# Shaping a nanobody against an ArsR family regulator

The surface this nanobody covers combines helix, strand and loop, with small hydrophobic patches set among charged side chains. It belongs to an ArsR family transcriptional regulator from a Thermoproteota archaeon. All structures and binding effects described here are predicted, not measured.

Target sequence: MNTLEKLIASTARIKILKILSKQPDMRMKDFLRKFGGKSSEAYRNLARFEKAGVITTEYGWDGNRKTRTVHLMVDRYRTQVLLRVIKILAEAENDEETLPEAKVFRR

Starting nanobody: EVQLVESGGGLVQTGGSLRLSCTASGSISSFALLGWYRQVPGTQYELVAGIYGRDLILYEDSVKGRFTISRDNAKNTLYLQMNSLKPEDTGMYYCAGIEYGRKPLSWGQGTQVTVSS

Modelled complex:
């Protein structure tokens, strides 16, 4: 199974991509709140994305306080491909939805 | 670094329309992500509409069918056409983006949109 197949083969990893597509830079605390569930599951899956170059986690400083942040690497081709997959999957689940995105992008 | 300046906000009645503009100080093709974010009182910032790379557009669910993002590369300008406005669309709207090779998001100063009942 290739790298892209592995990255979308999990409900948890799809959820991570959905969260970060809406807010590509956020504090780890905010991300964990949106993700829900166990932090160990979140960290394990973020590590998979980081190894693939799709996400990076960084430490920064706010005065004396160390802050941890999560970043979607939107400038990477692999990331943009994954975001297209997520959009297509979401559209397929919403059969009755009027699709403004479909009006902008014709197949 | 390319700078972003928003305009076009204002006060409008429910059902009305506004068009936001975002002018870049350089080429908007340098952005891997360019889009509109809003801060609704009491909430974090959320994506309204964004263009990823050349042609991938994502909308926040509550604005689909009402808002249209577009760009004019010759004028280095990003637009948000907002139709059928609702009071819950009230907020500060920011043009924001990530240039290739850079992070995190770069933000404009924002433009206020207020939708009255």
């Amino acid at each position: 199974m290739n790298t892209l197949e592995k990255l979308i083969a999990s409900t948890a990893r799809i959820k991570i991509l959905k969260i970060l597509s809406k807010q590509p830079d956020m504090r780890m605390k905010d991300f964990l709140r949106k993700f829900g569930g166990k932090s160990s599951e979140a960290y394990r899956n973020l590590a998979r994305f980081e190894k693939a170059g799709v996400i990076t986690t960084e430490y920064g400083w706010d005065g004396n306080r160390k802050t941890r942040t999560v970043h979607l690497m939107v400038d990477r081709y692999r990331t943009q491909v994954l975001l297209r997959v997520i959009k297509i999957l979401a559209e397929a689940e919403n059969d009755e939805e009027t699709l403004p995105e479909a009006k902008v992008f014709r197949r | 670094e390319v700078q972003l300046v928003e305009s076009g906000g204002g006060l409008v009645q429910t059902g009305g329309s506004l068009r936001l503009s975002c002018t870049a100080s350089g080429s908007i093709s340098s952005f891997a992500l360019l889009g509109w974010y809003r801060q609704v009182p009491g909430t974090q910032y959320e994506l309204v509409a964004g263009i990823y790379g050349r042609d991938l557009i994502l909308y926040e669910d509550s604005v689909k069918g009402r808002f249209t993002i577009s760009r004019d590369n010759a004028k280095n300008t990003l637009y948000l056409q907002m139709n059928s406005l609702k009071p819950e669309d009230t907020g500060m709207y920011y043009c924001a983006g990530i240039e290739y090779g850079r992070k995190p998001l770069s933000w404009g100063q924002g433009t206020q949109v207020t939708v009255s009942s």

Numbering is sequential along each chain and follows no antibody scheme. At the start, the binder's CDR2 loop lies against target Leu83, Arg84 and Lys87, while CDR3 spans target Pro24, Asp25, Glu58 and the loop from Met73 to Asp75. Each step makes one or more replacements in the baseline, the best design so far.

## Step 1: L56W

Binder Leu56, in CDR2, rests against target Leu83 and Arg84. Tryptophan brings a large predicted loss. No reliable complex emerges, possibly because the indole is too bulky to sit against this helix.

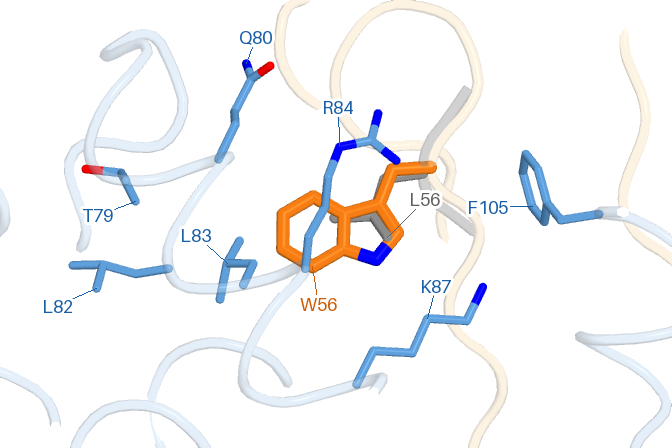
L56W overlaid on the baseline pose near target Leu83, Arg84 and Lys87, with the old side chain gray, the new one orange and target residues blue. These views use one predicted model apiece and draw its polar contacts as dashes; a bond that most other predictions lack is treated as absent in the text.

## Step 2: I98F

In CDR3, Ile98 touches target Pro24 and Val74. With phenylalanine, predicted affinity is about the same, and the baseline stays. The ring keeps both partners and reaches target Asp25, but binder Leu105 loses its contacts with Pro24 and Asp25, so the changes may cancel.

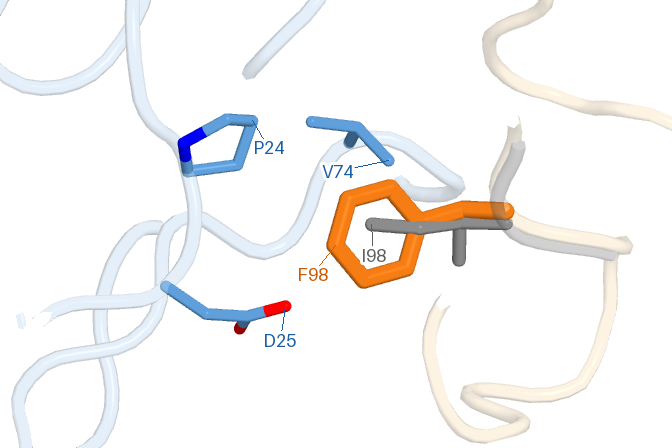
I98F beside target Pro24, Asp25 and Val74.

## Step 3: L33I, G53A and L56Y

Leu33 in CDR1 grazes target Pro24 and Val74, Gly53 in CDR2 brushes Gln80, and Leu56 lies on Leu83 and Arg84. The combination is computed to be strongly unfavorable and leaves the binder's placement uncertain. Another aromatic at 56 is a plausible cause, though its effect is not isolated.

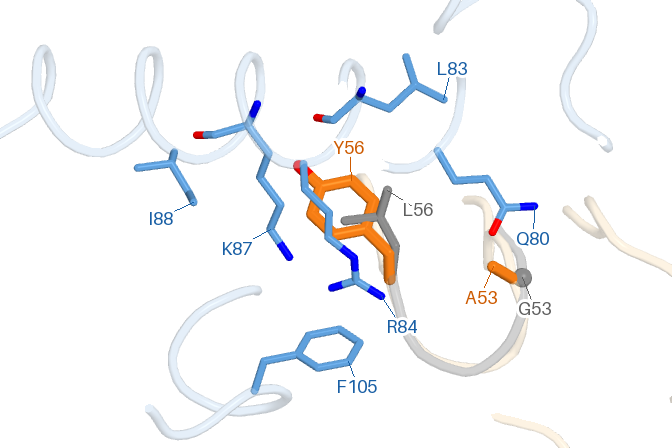
L56Y and G53A on the baseline pose, near target Gln80, Leu83 and Arg84.

## Step 4: Y52E

Tyr52 in CDR2 hydrogen-bonds to the backbone of target Ser21 and leans on Val74 and Leu83. Predicted affinity falls sharply with glutamate, and no dependable binding mode remains. A shorter, charged side chain probably suits these hydrophobic neighbors poorly.

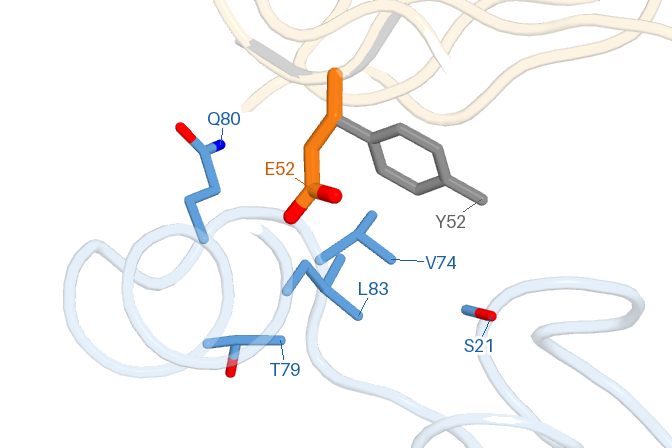
Y52E on the baseline pose, among target Ser21, Val74 and Leu83.

## Step 5: A32P, I57A and Y100W

Ala32 in CDR1 meets target Val74 and Asp75, the backbone of Ile57 in CDR2 hydrogen-bonds to Lys87, and Tyr100 in CDR3 rests on Asp75. The predicted effect is neutral, so the replacements are not kept. These contacts all survive, and binder Leu33 settles against Val74, suggesting that the three sites tolerate some variety.

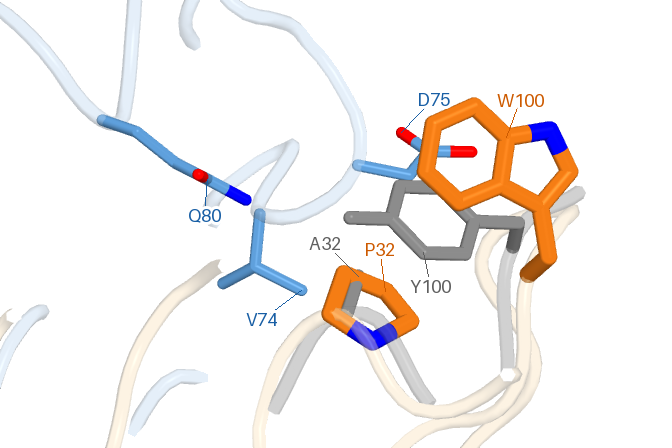
A32P and Y100W with target Val74, Asp75 and Gln80.

## Step 6: Y52H, L58K and G101R

Binder Tyr52 bridges target Ser21, Val74 and Leu83, Leu58 in CDR2 lies along Lys87, and Gly101 in CDR3 hydrogen-bonds through its backbone to Asp75. The result is a large predicted loss, with no convincing complex. Lysine beside Lys87 could be repelled, but any of the replacements may be responsible.

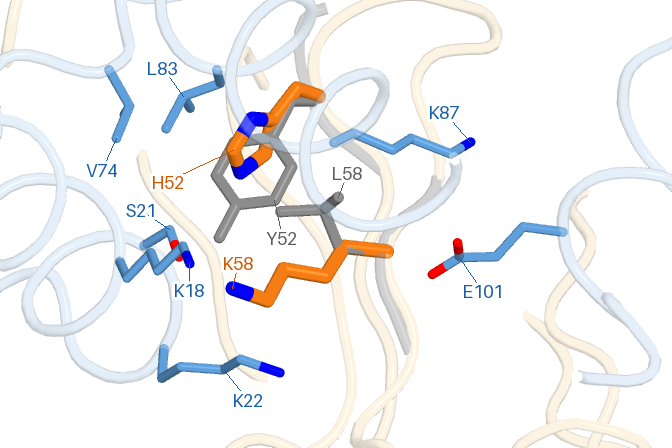
Y52H and L58K on the baseline pose, near target Ser21, Leu83 and Lys87.

## Step 7: P104T

Pro104 in CDR3 sits against target Asp25. Predicted affinity rises with threonine, which enters the baseline. Thr104 still touches Asp25, while neighboring binder Lys103 gains packing against target Glu58 and a backbone hydrogen bond to His71. The loop seems to seat better with threonine.

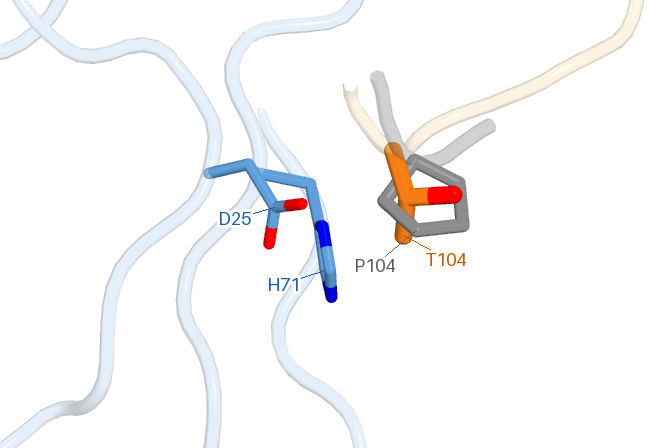
P104T beside target Asp25 and His71.

## Step 8: G101L

Binder Gly101 holds target Asp75 through a backbone hydrogen bond. Leucine is computed to be unfavorable. The binder adopts a different pose, in which Leu101 has no consistent partner. The original turn may need glycine's small size or its unusual backbone freedom.

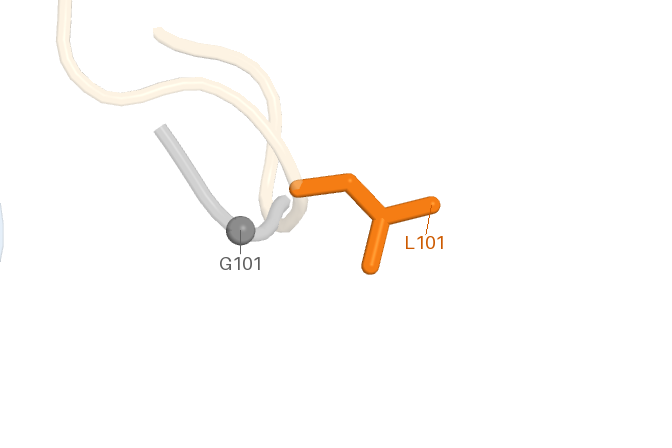
G101L with the old binder overlaid on the new pose, and no target residue near enough to draw.

## Step 9: R102W

Arg102 in CDR3 only skims target Asp75. With tryptophan, the predicted effect is strongly negative, and the binder cannot be placed reliably. So light a contact does not explain the result, though lost charge or added bulk might matter.

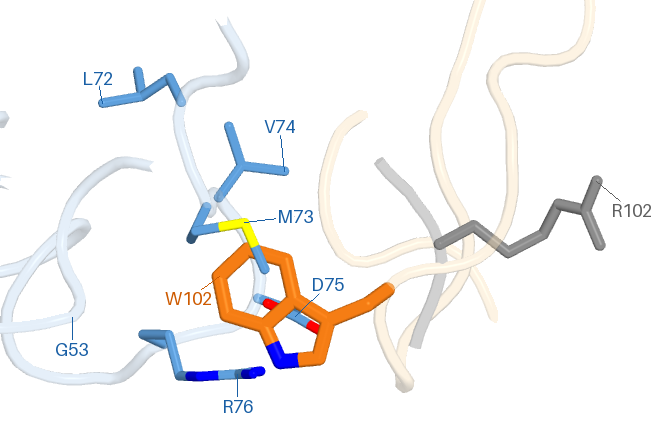
R102W on the baseline pose, near target Met73, Asp75 and Arg76.

## Step 10: L33P, Y52H and G53L

In this baseline, binder Leu33 rests on target Pro24, Tyr52 engages Ser21, Val74 and Leu83, and Gly53 just reaches Gln80. Predicted affinity falls steeply, leaving no trustworthy pose. Losing the tyrosine could be enough, but adding proline and removing glycine may also distort the loops.

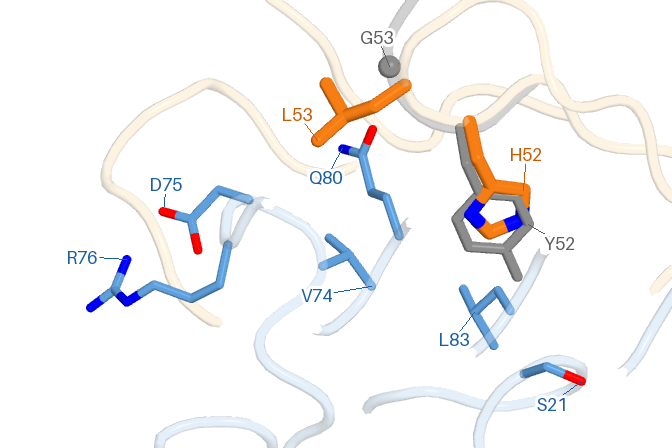
Y52H and G53L on the baseline pose, near target Ser21, Val74 and Gln80.

## Step 11: T104A

Binder Thr104 contacts target Asp25. Trimming it to alanine gives a large predicted loss and no well-defined complex. Removing proline is therefore unlikely to explain step 7 by itself, and this site may need more side chain than a methyl group.

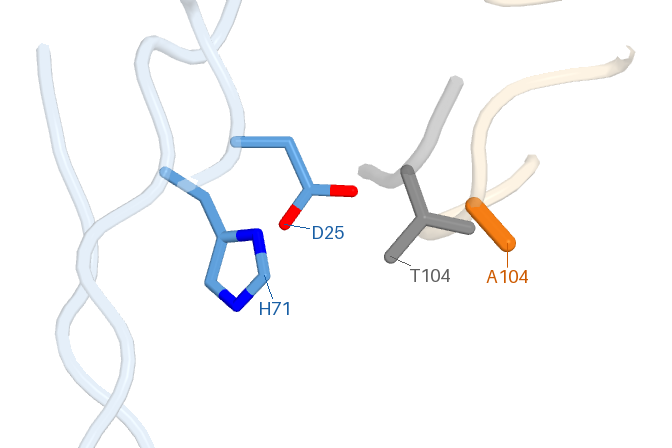
T104A on the baseline pose, beside target Asp25 and His71.

## Step 12: L58F, G101S and L105F

Binder Leu58 touches target Lys87, and Gly101 bonds to Asp75. Leu105 in CDR3 covers Pro24 and makes a backbone hydrogen bond to Asp25. Together the replacements are computed to be highly unfavorable, with no settled pose. Each adds bulk, so crowding is plausible, though its location is unknown.

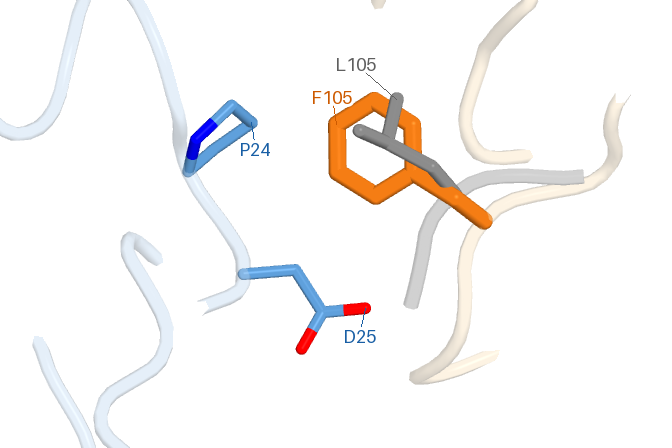
L105F on the baseline pose, beside target Pro24 and Asp25.

## Step 13: Y52F

This replacement removes only the hydroxyl of binder Tyr52, the residue that bonds to target Ser21 and covers Val74 and Leu83. The predicted loss is large, and no credible complex forms. Since the ring remains, the hydroxyl's bond to the Ser21 backbone is probably central to positioning the binder.

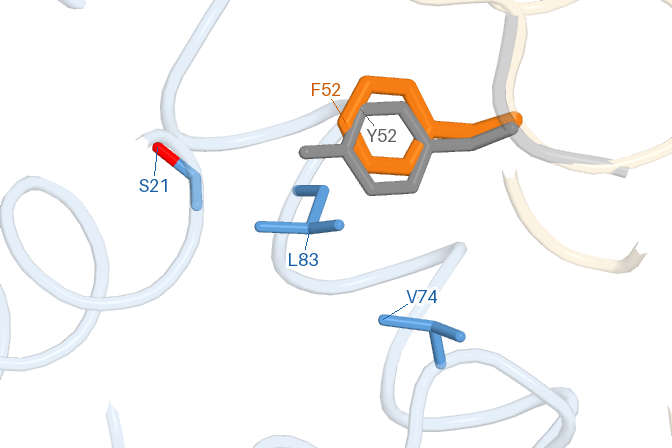
Y52F on the baseline pose, among target Ser21, Val74 and Leu83.

## Step 14: Y52R, I57V and G101T

Binder Tyr52 hydrogen-bonds to target Ser21, while the backbones of Ile57 and Gly101 bond to Lys87 and Asp75. The predicted effect is severely negative, and the pose is unresolved. Positions 52 and 101 are each sensitive when changed alone, so either could account for it.

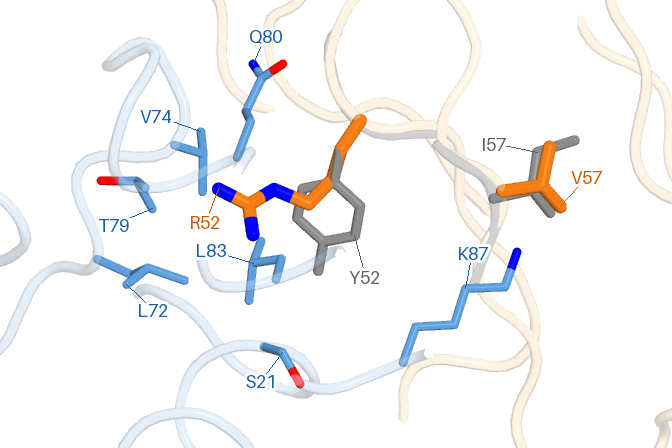
Y52R and I57V on the baseline pose, near target Ser21, Leu83 and Lys87.

## Step 15: L33K, D55S and L56R

Binder Leu33 meets target Pro24, Asp55 in CDR2 forms a salt bridge with Arg84, and Leu56 adjoins Leu83 and Arg84. Predicted affinity falls a long way, with no reliable placement. Removing an acid and adding a positive charge beside Arg84 plausibly turns attraction into repulsion, although the separate effects are unknown.

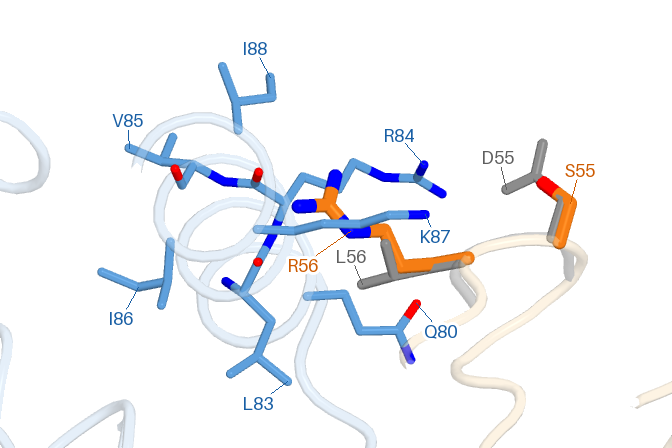
L56R and D55S on the baseline pose, near target Leu83, Arg84 and Lys87.

## Step 16: Y52S, I57V and I98V

Binder Tyr52 and Ile98 share target Val74 and also reach Leu83 and Pro24, respectively, while Ile57 bonds to Lys87. Shrinking all three produces a large predicted loss and no clear binding mode. Serine probably cannot span the distance to target Ser21, and the valines may thin the packing further.

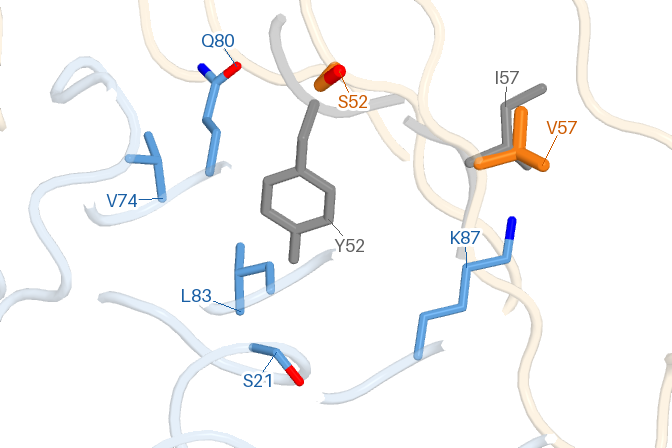
Y52S and I57V on the baseline pose, near target Ser21, Val74 and Lys87.

## Step 17: L33F, Y100R and T104R

Binder Leu33, Tyr100 and Thr104 lie against target Pro24, Asp75 and Asp25, respectively. This set is computed to be favorable and becomes the baseline.

Phe33 and Arg100 keep the same partners, whereas Arg104 only brushes Asp25 and His71. Binder Tyr52 gains packing against Ser21, and Leu105 loses its packing against Pro24. Arginines near target aspartates may improve charge complementarity, but neither shows a salt bridge, and no single replacement can take the credit.

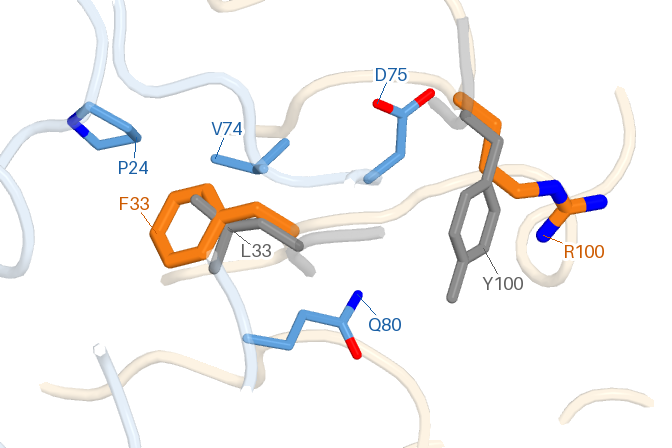
L33F and Y100R with target Pro24, Val74 and Asp75.

## Step 18: I57A

Binder Ile57 reaches target Lys87 through its backbone. Alanine leaves predicted affinity essentially unchanged, so isoleucine stays. The hydrogen bond persists, as in step 5, which suggests that this side chain contributes little.

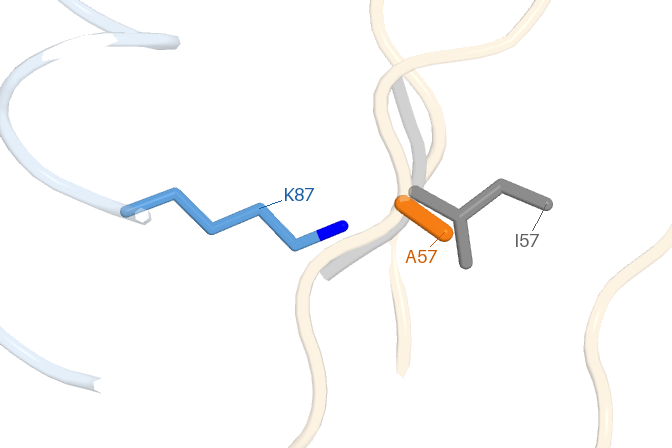
I57A beside target Lys87.

## Step 19: F33G

Binder Phe33 leans on target Pro24. Glycine yields a predicted gain and is kept.

Gly33 scarcely reaches target Val74, but the binder's framework contacts shift. Tyr37 now rests on Pro24, Gln44 meets Asp30, and the Tyr45 backbone hydrogen-bonds to Gln23. Hydrogen bonds from Tyr37 to the target's Lys22 backbone and from Gln44 to Lys34 disappear, as does Tyr52's packing against Ser21. Removing the ring may let the framework settle more comfortably around Pro24.

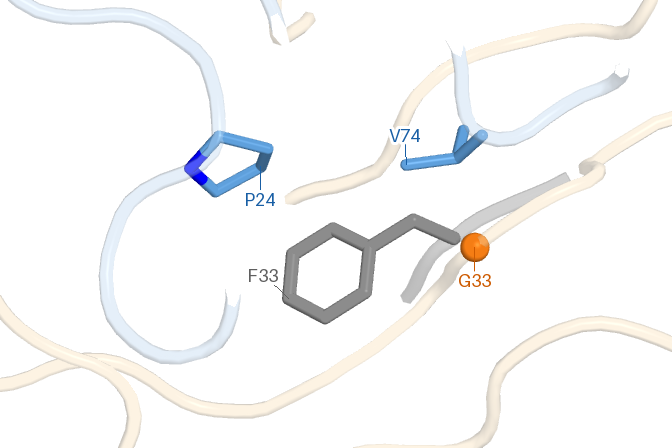
F33G beside target Pro24 and Val74.

## The resulting design: L33G, Y100R and P104R

The design from step 19 is the best overall, with a large predicted gain over the start. Confidence in its modelled interface is moderate.

Final nanobody: EVQLVESGGGLVQTGGSLRLSCTASGSISSFAGLGWYRQVPGTQYELVAGIYGRDLILYEDSVKGRFTISRDNAKNTLYLQMNSLKPEDTGMYYCAGIERGRKRLSWGQGTQVTVSS

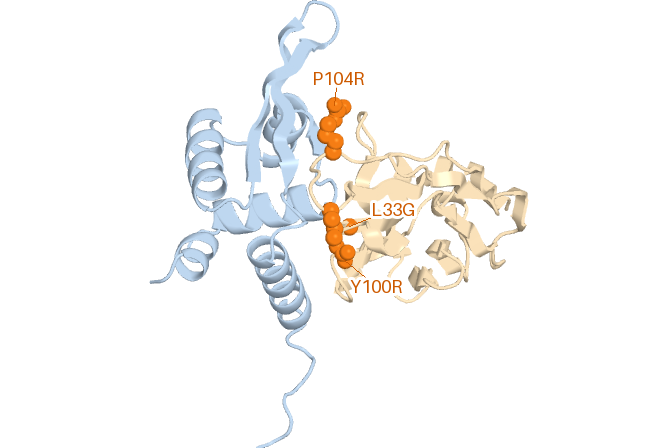
The whole final complex, with the target pale blue, the binder pale orange and side chains that differ from the start as orange spheres.

## What this target wants from a binder

The predictions most clearly favor tyrosine at binder position 52, where it covers target Val74 and Leu83 and hydrogen-bonds to the Ser21 backbone. Even phenylalanine is a poor substitute. Along the target helix they favor leucine over tryptophan at 56. Binder Asp55 pairs with Arg84 and Leu58 lies along Lys87, though neither is tested alone. Position 57 works through its backbone and accepts alanine.

In CDR3, the favored pattern is a hydrophobic residue at 98 over target Pro24 and Val74, glycine at 101 beside Asp75, and arginine retained at 102. Binder Lys103 pairs with Glu58, and the Leu105 backbone bonds to Asp25. Arginines at 100 and 104 are supported only as part of a group, while threonine at 104 is favorable by itself. At 33, glycine is preferred to phenylalanine, apparently leaving room for framework contacts.

The predictions argue against replacing Tyr52, putting tryptophan at 56 or 102, enlarging Gly101, or cutting position 104 back to alanine.